Substitutions in a nanobody modelled against ribosomal protein uL23

The target was large ribosomal subunit protein uL23 from Lentisphaerota.

Target sequence: MNNAYEVIKAPLVTEKNNALAAEKKYVFKVAVGARKIEIAKSVESLFNVKVASVNVMNYKGKPKRVGKTNRVSRRDNWKKAVVTLAEGSIDII

Starting nanobody, numbered sequentially along the chain: QVQLQESGGGLVQAGGSLRLSCAASGIPISYNDMAWYRQTPGKQRERIAIITRSGRIDYVDSVKGRFTISRDDAKNTMYLQMNSLIPEDTAVYYCNLLDIRPYYMSSFWGRGTQVTVSS

The two are predicted to dock like this:
Amino acid sequence: MNNAYEVIKAPLVTEKNNALAAEKKYVFKVAVGARKIEIAKSVESLFNVKVASVNVMNYKGKPKRVGKTNRVSRRDNWKKAVVTLAEGSIDII
Amino acid sequence: QVQLQESGGGLVQAGGSLRLSCAASGIPISYNDMAWYRQTPGKQRERIAIITRSGRIDYVDSVKGRFTISRDDAKNTMYLQMNSLIPEDTAVYYCNLLDIRPYYMSSFWGRGTQVTVSS
């Protein structure tokens, strides 16, 4: 499903985020322009689950040096979503 | 490289049966979620059946009781047995494999096989 993969980029699995699975919460890197309703629908479609809520967080990209110059630019901004399920679970490992 | 190849589509009369196959190469199907989708012109692809890597199976209501998804890990092949076909089942059927791991997610698709159900 092309639209879902344009929205959900990858799961973000850490020890902290893995503990959230007990609360039916899962963390994803998502497209910067994605809205909560698009994120919810995409997760439901990809993982065959029901979504209760979505919380999003926007992050600035980190500074980096451009090539061999002394100029500094910024890595792309990115968005994180914490998705809470009403029904089902997501197997990531 | 990962490839999925569907086969078994064709023309069948209403009430008939077809068995679709999806042969995978480049990745073991046993560790991944696999699904069948279908698409009619002008509509979005619809997932109609899924078999997860843990073996959980689910169907959309419109095919429950008529379609059966299965897989053969030794042949690295997924199947869809389609019984009691009706004209509404006419579509291109796609095989899908979802590879999801920490910090990584990728979906792979076959090129599709046409199923046409005539009255």

All structures and binding outcomes reported here came from computation, and none was measured.

Design 1 changed P to L at position 28 and Y to L at 31 in CDR1, and I to V at 100 and S to M at 107 in CDR3. It was predicted to perform better than the starting nanobody and became the template. The starting sequence had no reliable placement on the target. Now V100 rested against target P11, F47 and I92, and M107 against target Y5, while neither new leucine made a lasting contact. The nonpolar CDR3 contacts plausibly helped, although no substitution was isolated.

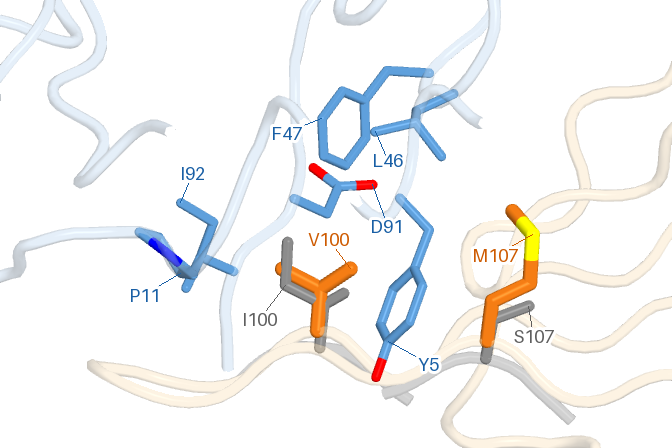
I to V at 100 and S to M at 107 near target Y5, P11, F47 and I92, with old side chains gray, new ones orange and target residues blue. Dashes in these pictures mark polar contacts in a single prediction; the text counts only contacts that most of the models share.

Design 2 changed L to P at position 98 and Y to V at 104, both in CDR3. The pair greatly loosened the template's predicted grip. L98 had lain against target L46 and F47, and Y104 had grazed target A10 and P11, but the variant could not be placed reliably. Proline may have both shortened the hydrophobic reach and distorted the loop.

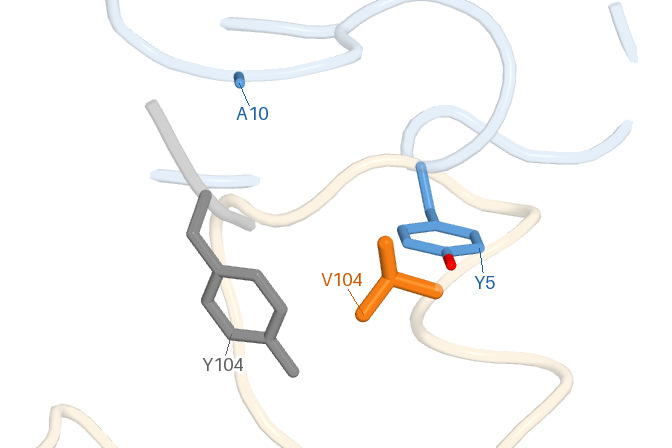
Y to V at 104, overlaid on the earlier pose, with target Y5 and A10.

Design 3 changed V to N at position 100 and Y to E at 103. Predicted affinity was severely compromised, and the binding mode became uncertain. Besides the nonpolar contacts of V100, the template had Y103 lying against target L12 and V13 and hydrogen bonding to the backbone of target P11 and V13. An amide and a carboxylate were probably costly to bury on this hydrophobic surface.

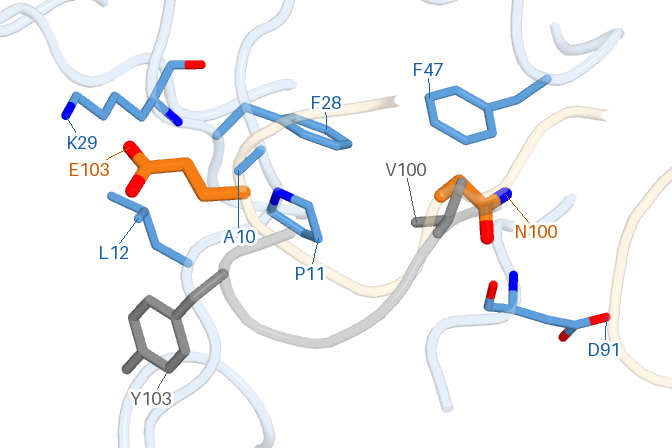
V to N at 100 and Y to E at 103, overlaid on the earlier pose, with target P11, L12 and F47.

Design 4 changed I to D at position 50 and D to H at 58 in CDR2, with M to E at 105 and S to Y at 106 in CDR3. It was predicted to perform far worse than the template, with no dependable orientation. Binder I50 had contacted target N48, and D58 had hydrogen bonded to it. M105 had lain along target I8, K9 and L46, while S106 only brushed target Y5. Replacing two hydrophobic side chains with acids was a plausible cause.

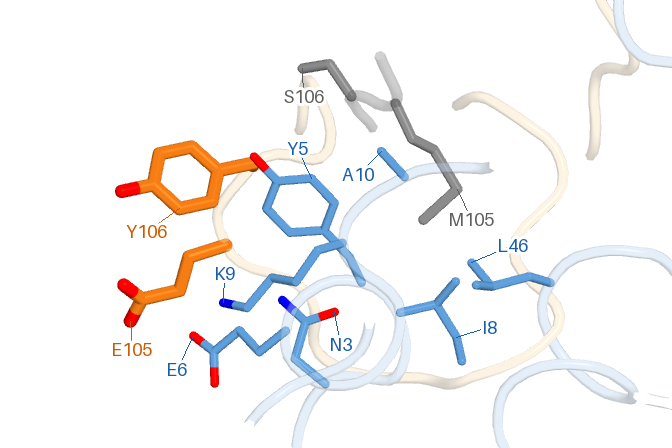
M to E at 105 and S to Y at 106, overlaid on the earlier pose, with target Y5, I8, K9 and L46.

Design 5 changed R to Y at position 56 in CDR2 and Y to F at 103. The modelled grip weakened sharply, leaving no trustworthy complex. R56 had lightly touched target F47, N48 and S89. Phenylalanine lacks the hydroxyl with which Y103 could bond to the target V13 backbone, but that loss could not be separated from the removal of the arginine.

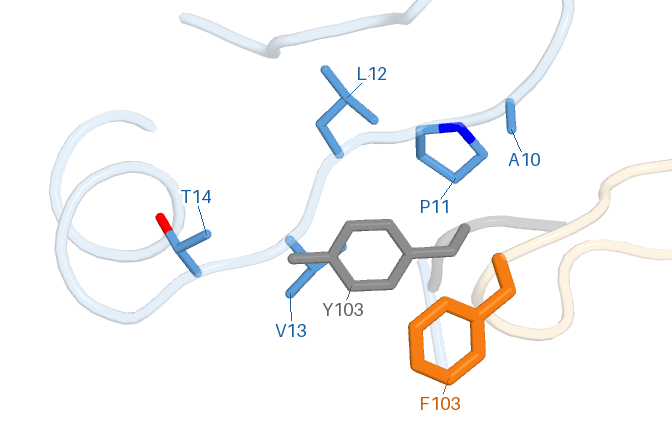
Y to F at 103, overlaid on the earlier pose, with target P11, L12 and V13.

Design 6 changed D to N at position 33 in CDR1 and Y to S at 104. Predicted affinity improved, and this became the template. N33 brushed target L46 and F47, where D33 had made no lasting contact, and S104 kept the light contact with target A10 and P11. Binder V100 gained a backbone hydrogen bond with target I93. Removing a charge beside hydrophobic residues may have helped, and the ring at 104 appeared dispensable.

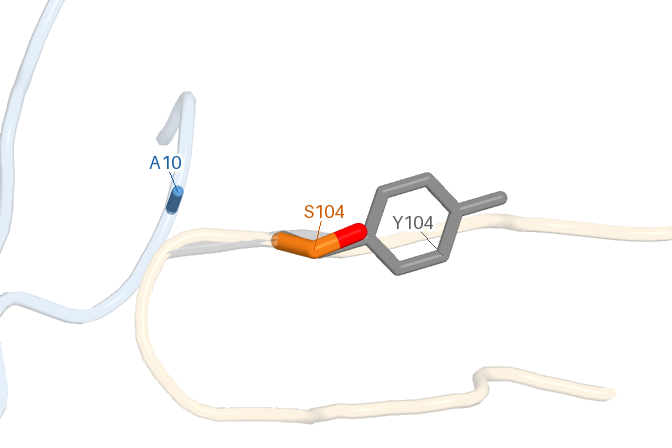
Y to S at 104 beside target A10.

Design 7 changed L to D at position 31 and R to I at 101 in CDR3. The variant was expected to perform far worse than the template and had no reliable placement. L31 had only grazed target I93, and R101 target P11, I92 and I93. Such light contacts did not explain so large a decline.

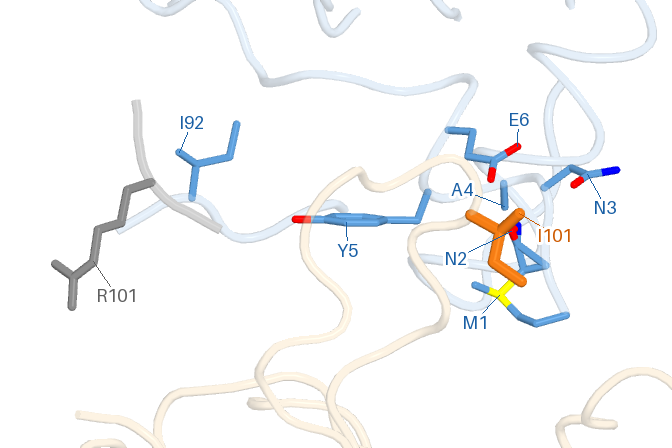
R to I at 101, overlaid on the earlier pose, with target Y5 and I92.

Design 8 changed D to Y at position 58, V to I at 100, R to K at 101 and P to N at 102. Together these loosened the predicted grip. Y58 contacted target N48 more fully, and K101 touched the same residues as arginine. I100 kept its nonpolar partners but lacked the backbone bond to target I93. N102 took up that bond and another to target V13, yet lost the proline's packing against target I92 and I93. Binder L98 also lost contact with target F47, and Y103 with target V13, suggesting that the new bonds did not repay the lost packing.

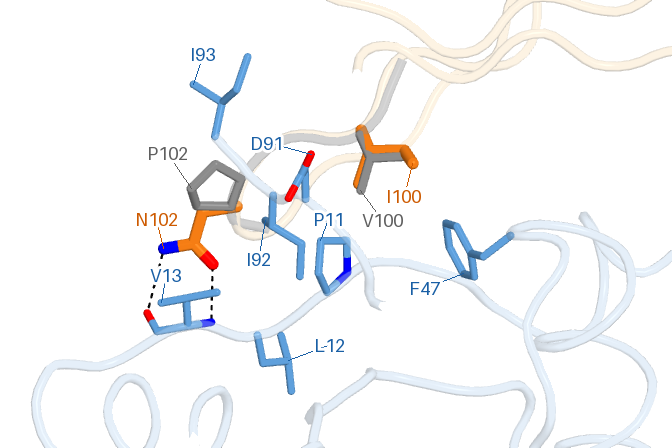
V to I at 100 and P to N at 102 among target P11, V13, F47, I92 and I93.

Design 9 changed L to W at position 31, I to V at 50, R to G at 101 and Y to M at 103. Computed affinity fell steeply, and no orientation was well supported. The substitutions affected the contact of I50 with target N48, that of Y103 with target P11 to V13, and light contacts around target I93. Glycine may also have made CDR3 too flexible, but the cause remained unresolved.

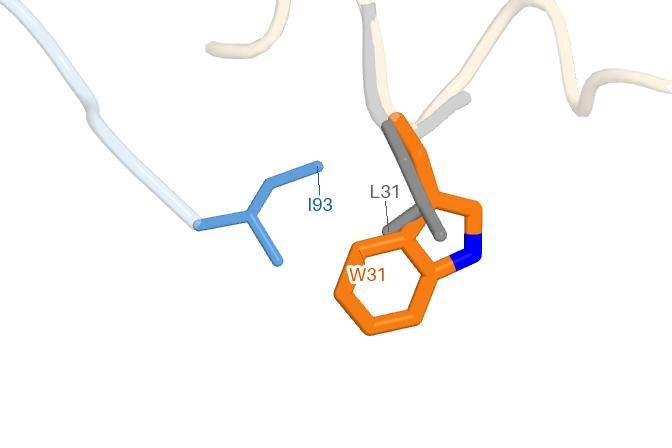
L to W at 31, overlaid on the earlier pose, beside target I93.

Design 10 changed R to E at position 56 and S to Q at 106. It was predicted to perform far worse than the template, without a dependable binding mode. R56 had just reached target N48 and S89, and S106 target Y5, so lost contacts explained little. The charge reversal may have been unfavorable near the acidic target E87.

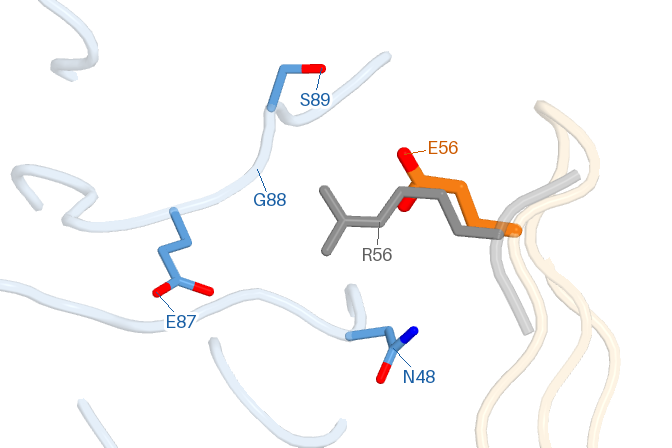
R to E at 56 with target N48, E87 and S89.

Design 11 changed L to R at position 31, R to E at 53 in CDR2, M to E at 105 and M to V at 107. The modelled grip became much looser and the placement uncertain. Binder R53 had lain against target D91 and I93, so glutamate there may have been repelled by the aspartate. M105 had contacted target Y5, I8 and K9, and M107 target Y5, a largely nonpolar surface that an acid and a short valine would probably cover poorly.

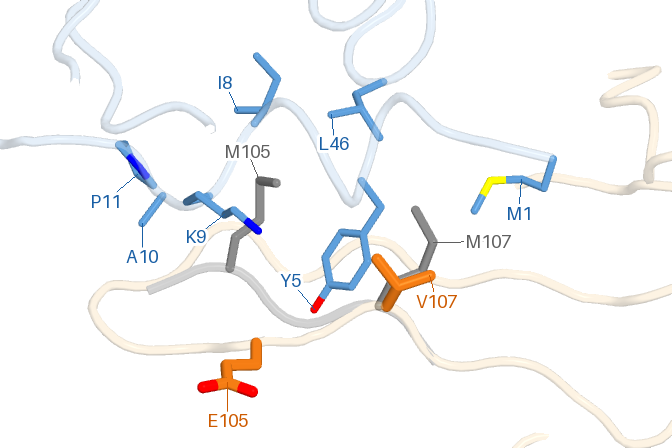
M to E at 105 and M to V at 107, overlaid on the earlier pose, with target Y5, I8 and K9.

Design 12 changed N to G at position 32 in CDR1 and D to L at 99 in CDR3. Predicted affinity improved, and the variant became the template. Neither new residue contacted the target steadily, although D99 had grazed target I93. However, binder L98 gained contact with target Y5, and M105 with target F47. The benefit therefore seemed indirect, perhaps through better seating of CDR3.

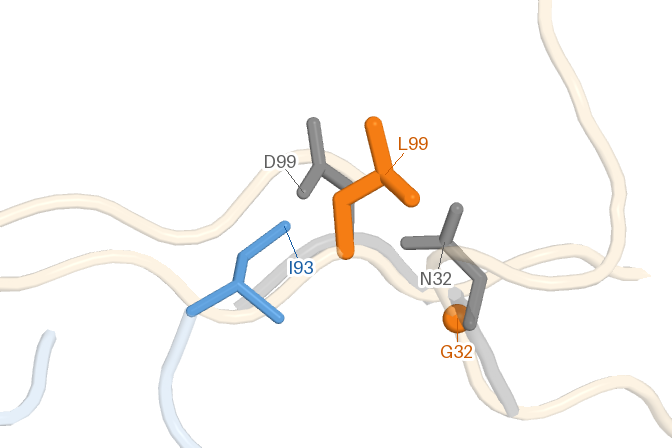
N to G at 32 and D to L at 99 with target I93.

Design 13 changed D to Y at position 58 and S to F at 104. It was predicted to perform worse than the template. Y58 pressed more closely on target N48, while F104, like serine, only skimmed target A10 and P11. Binder R53 lost its packing with target D91, S54 its hydrogen bond to that residue, and R56 its bond to the target F47 backbone. The bulky tyrosine may have displaced CDR2.

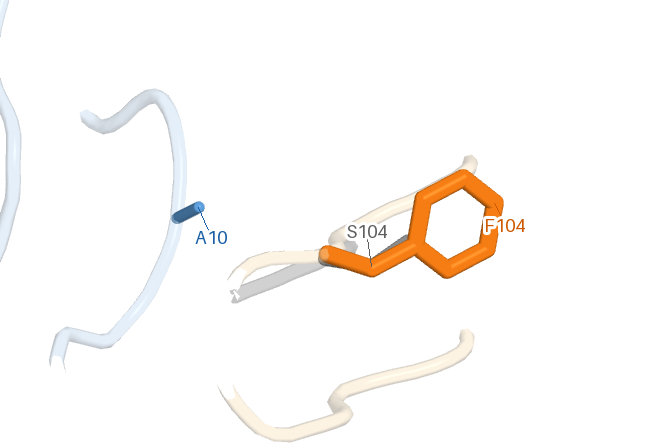
S to F at 104 beside target A10.

Design 14 changed D to S at position 58 and Y to V at 103. The pair tightened the predicted grip and was carried into the template. S58 hydrogen bonded to target N48, which D58 had only brushed in the preceding template. V103 gave up the tyrosine's packing and hydrogen bonds, touching target A10, P11 and V13 lightly. Meanwhile, the backbone of binder R56 bonded to target N48, and that of P102 to target V13. Smaller side chains may have let both loops settle closer, and the tyrosine at 103 was evidently not essential.

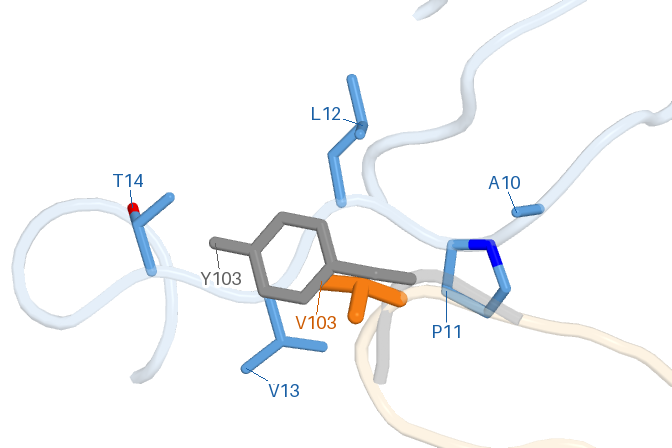
Y to V at 103 with target A10, P11 and V13.

Design 15 changed V to P at position 100 and R to I at 101. Predicted affinity was heavily compromised, and the complex was no longer well defined. V100 had contacted target P11 and F47 and shared a backbone hydrogen bond with target I93, against which R101 also lay. Proline cannot donate such a bond and restricts the backbone, either of which could have contributed.

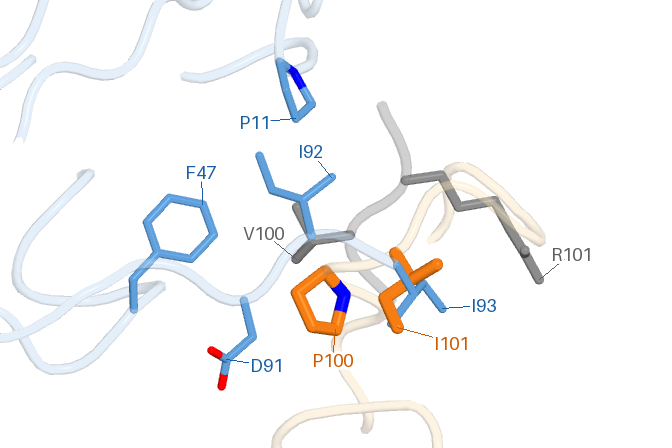
V to P at 100 and R to I at 101, overlaid on the earlier pose, with target P11, F47 and I93.

Design 16 changed R to H at position 56, L to F at 98, P to L at 102 and V to G at 103. It was expected to perform far worse than the template. H56 lost the backbone bond to target N48, and L102 the one to target V13, although G103 gained one to target P11. F98 kept the leucine's partners. Binder R53 formed a salt bridge with target D91, but S54 lost its bond there, and M105 exchanged target F47 for A10. Removing proline while adding glycine may have loosened the loop.

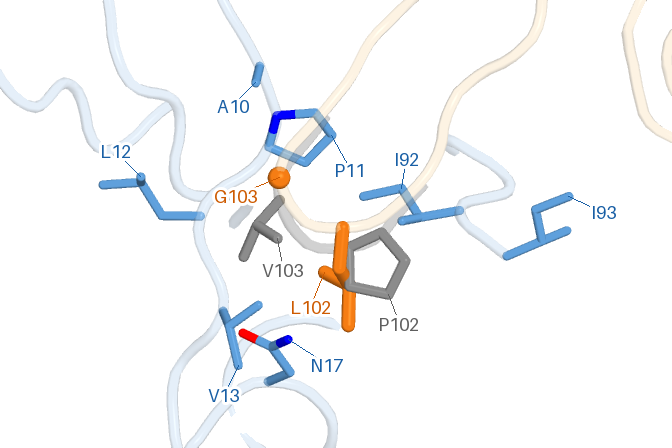
P to L at 102 and V to G at 103 with target P11, V13 and I92.

Design 17 changed R to L at position 56, S to V at 58, L to Q at 98 and S to Q at 104. The computed grip slackened greatly, and no reliable placement remained. Valine could not reproduce the hydroxyl bond from S58 to target N48, and glutamine put a polar group where L98 had met target Y5, L46 and F47. Either could have accounted for the decline.

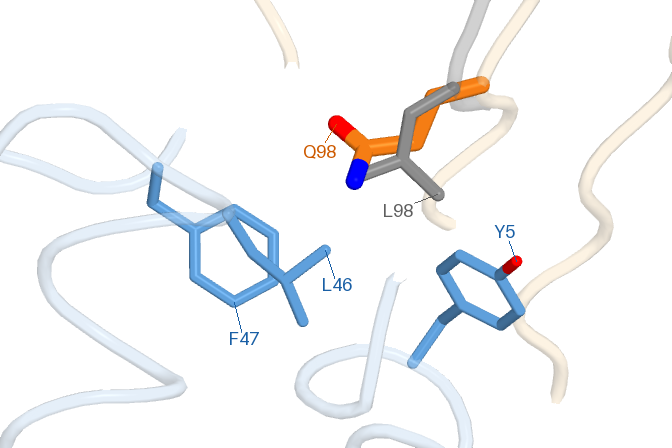
L to Q at 98 with target Y5, L46 and F47.

Design 18 changed L to V at position 31, R to K at 56, S to T at 58 and L to I at 98. Predicted affinity was strongly compromised. V31 still grazed target I93, and K56 and T58 both hydrogen bonded to target N48. However, I98 retained target L46 while losing Y5 and F47. Binder R53 and R101 lost target I93, and S54 its backbone bond to target D91. New contacts from L99 and W109 and a salt bridge from R53 apparently did not compensate. Isoleucine's branching may have fitted the hydrophobic patch poorly.

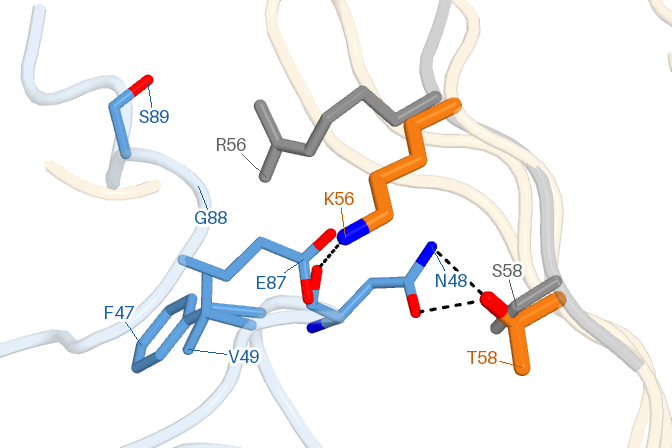
R to K at 56 and S to T at 58 with target F47, N48 and S89.

Design 14 was the best overall, with a confidently modelled interface and far better predicted binding than the start. It carried L28, L31, G32, N33, S58, L99, V100, V103, S104 and M107.

Final sequence: QVQLQESGGGLVQAGGSLRLSCAASGILISLGNMAWYRQTPGKQRERIAIITRSGRISYVDSVKGRFTISRDDAKNTMYLQMNSLIPEDTAVYYCNLLLVRPVSMSMFWGRGTQVTVSS

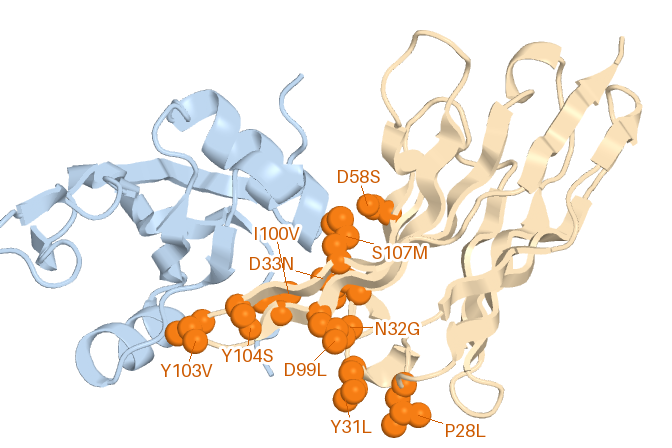
The final complex, with the target pale blue, the binder pale orange and side chains differing from the start as orange spheres.

The predictions favored a hydrophobic CDR3, with L98, V100, M105 and M107 covering target Y5, I8, P11, L46 and F47. Binder P102 lay against target V13 and I92 and R101 against I93, while backbone bonds from positions 100, 102 and 105 secured the loop. Small residues sufficed at 103 and 104. In CDR2, the models favored I50, T52, R56 and a small polar S58 around target N48, with R53 and S54 at target D91. Framework R47 bonded to the backbone of target S45.

The predictions disfavored polar or acidic replacements at 98, 100 and 105, proline at 98 or 100, acids at 50 or 53, aromatic bulk at 58, and replacement of R56, R101 or P102. Because substitutions were always tested in combination, these preferences remained inferences.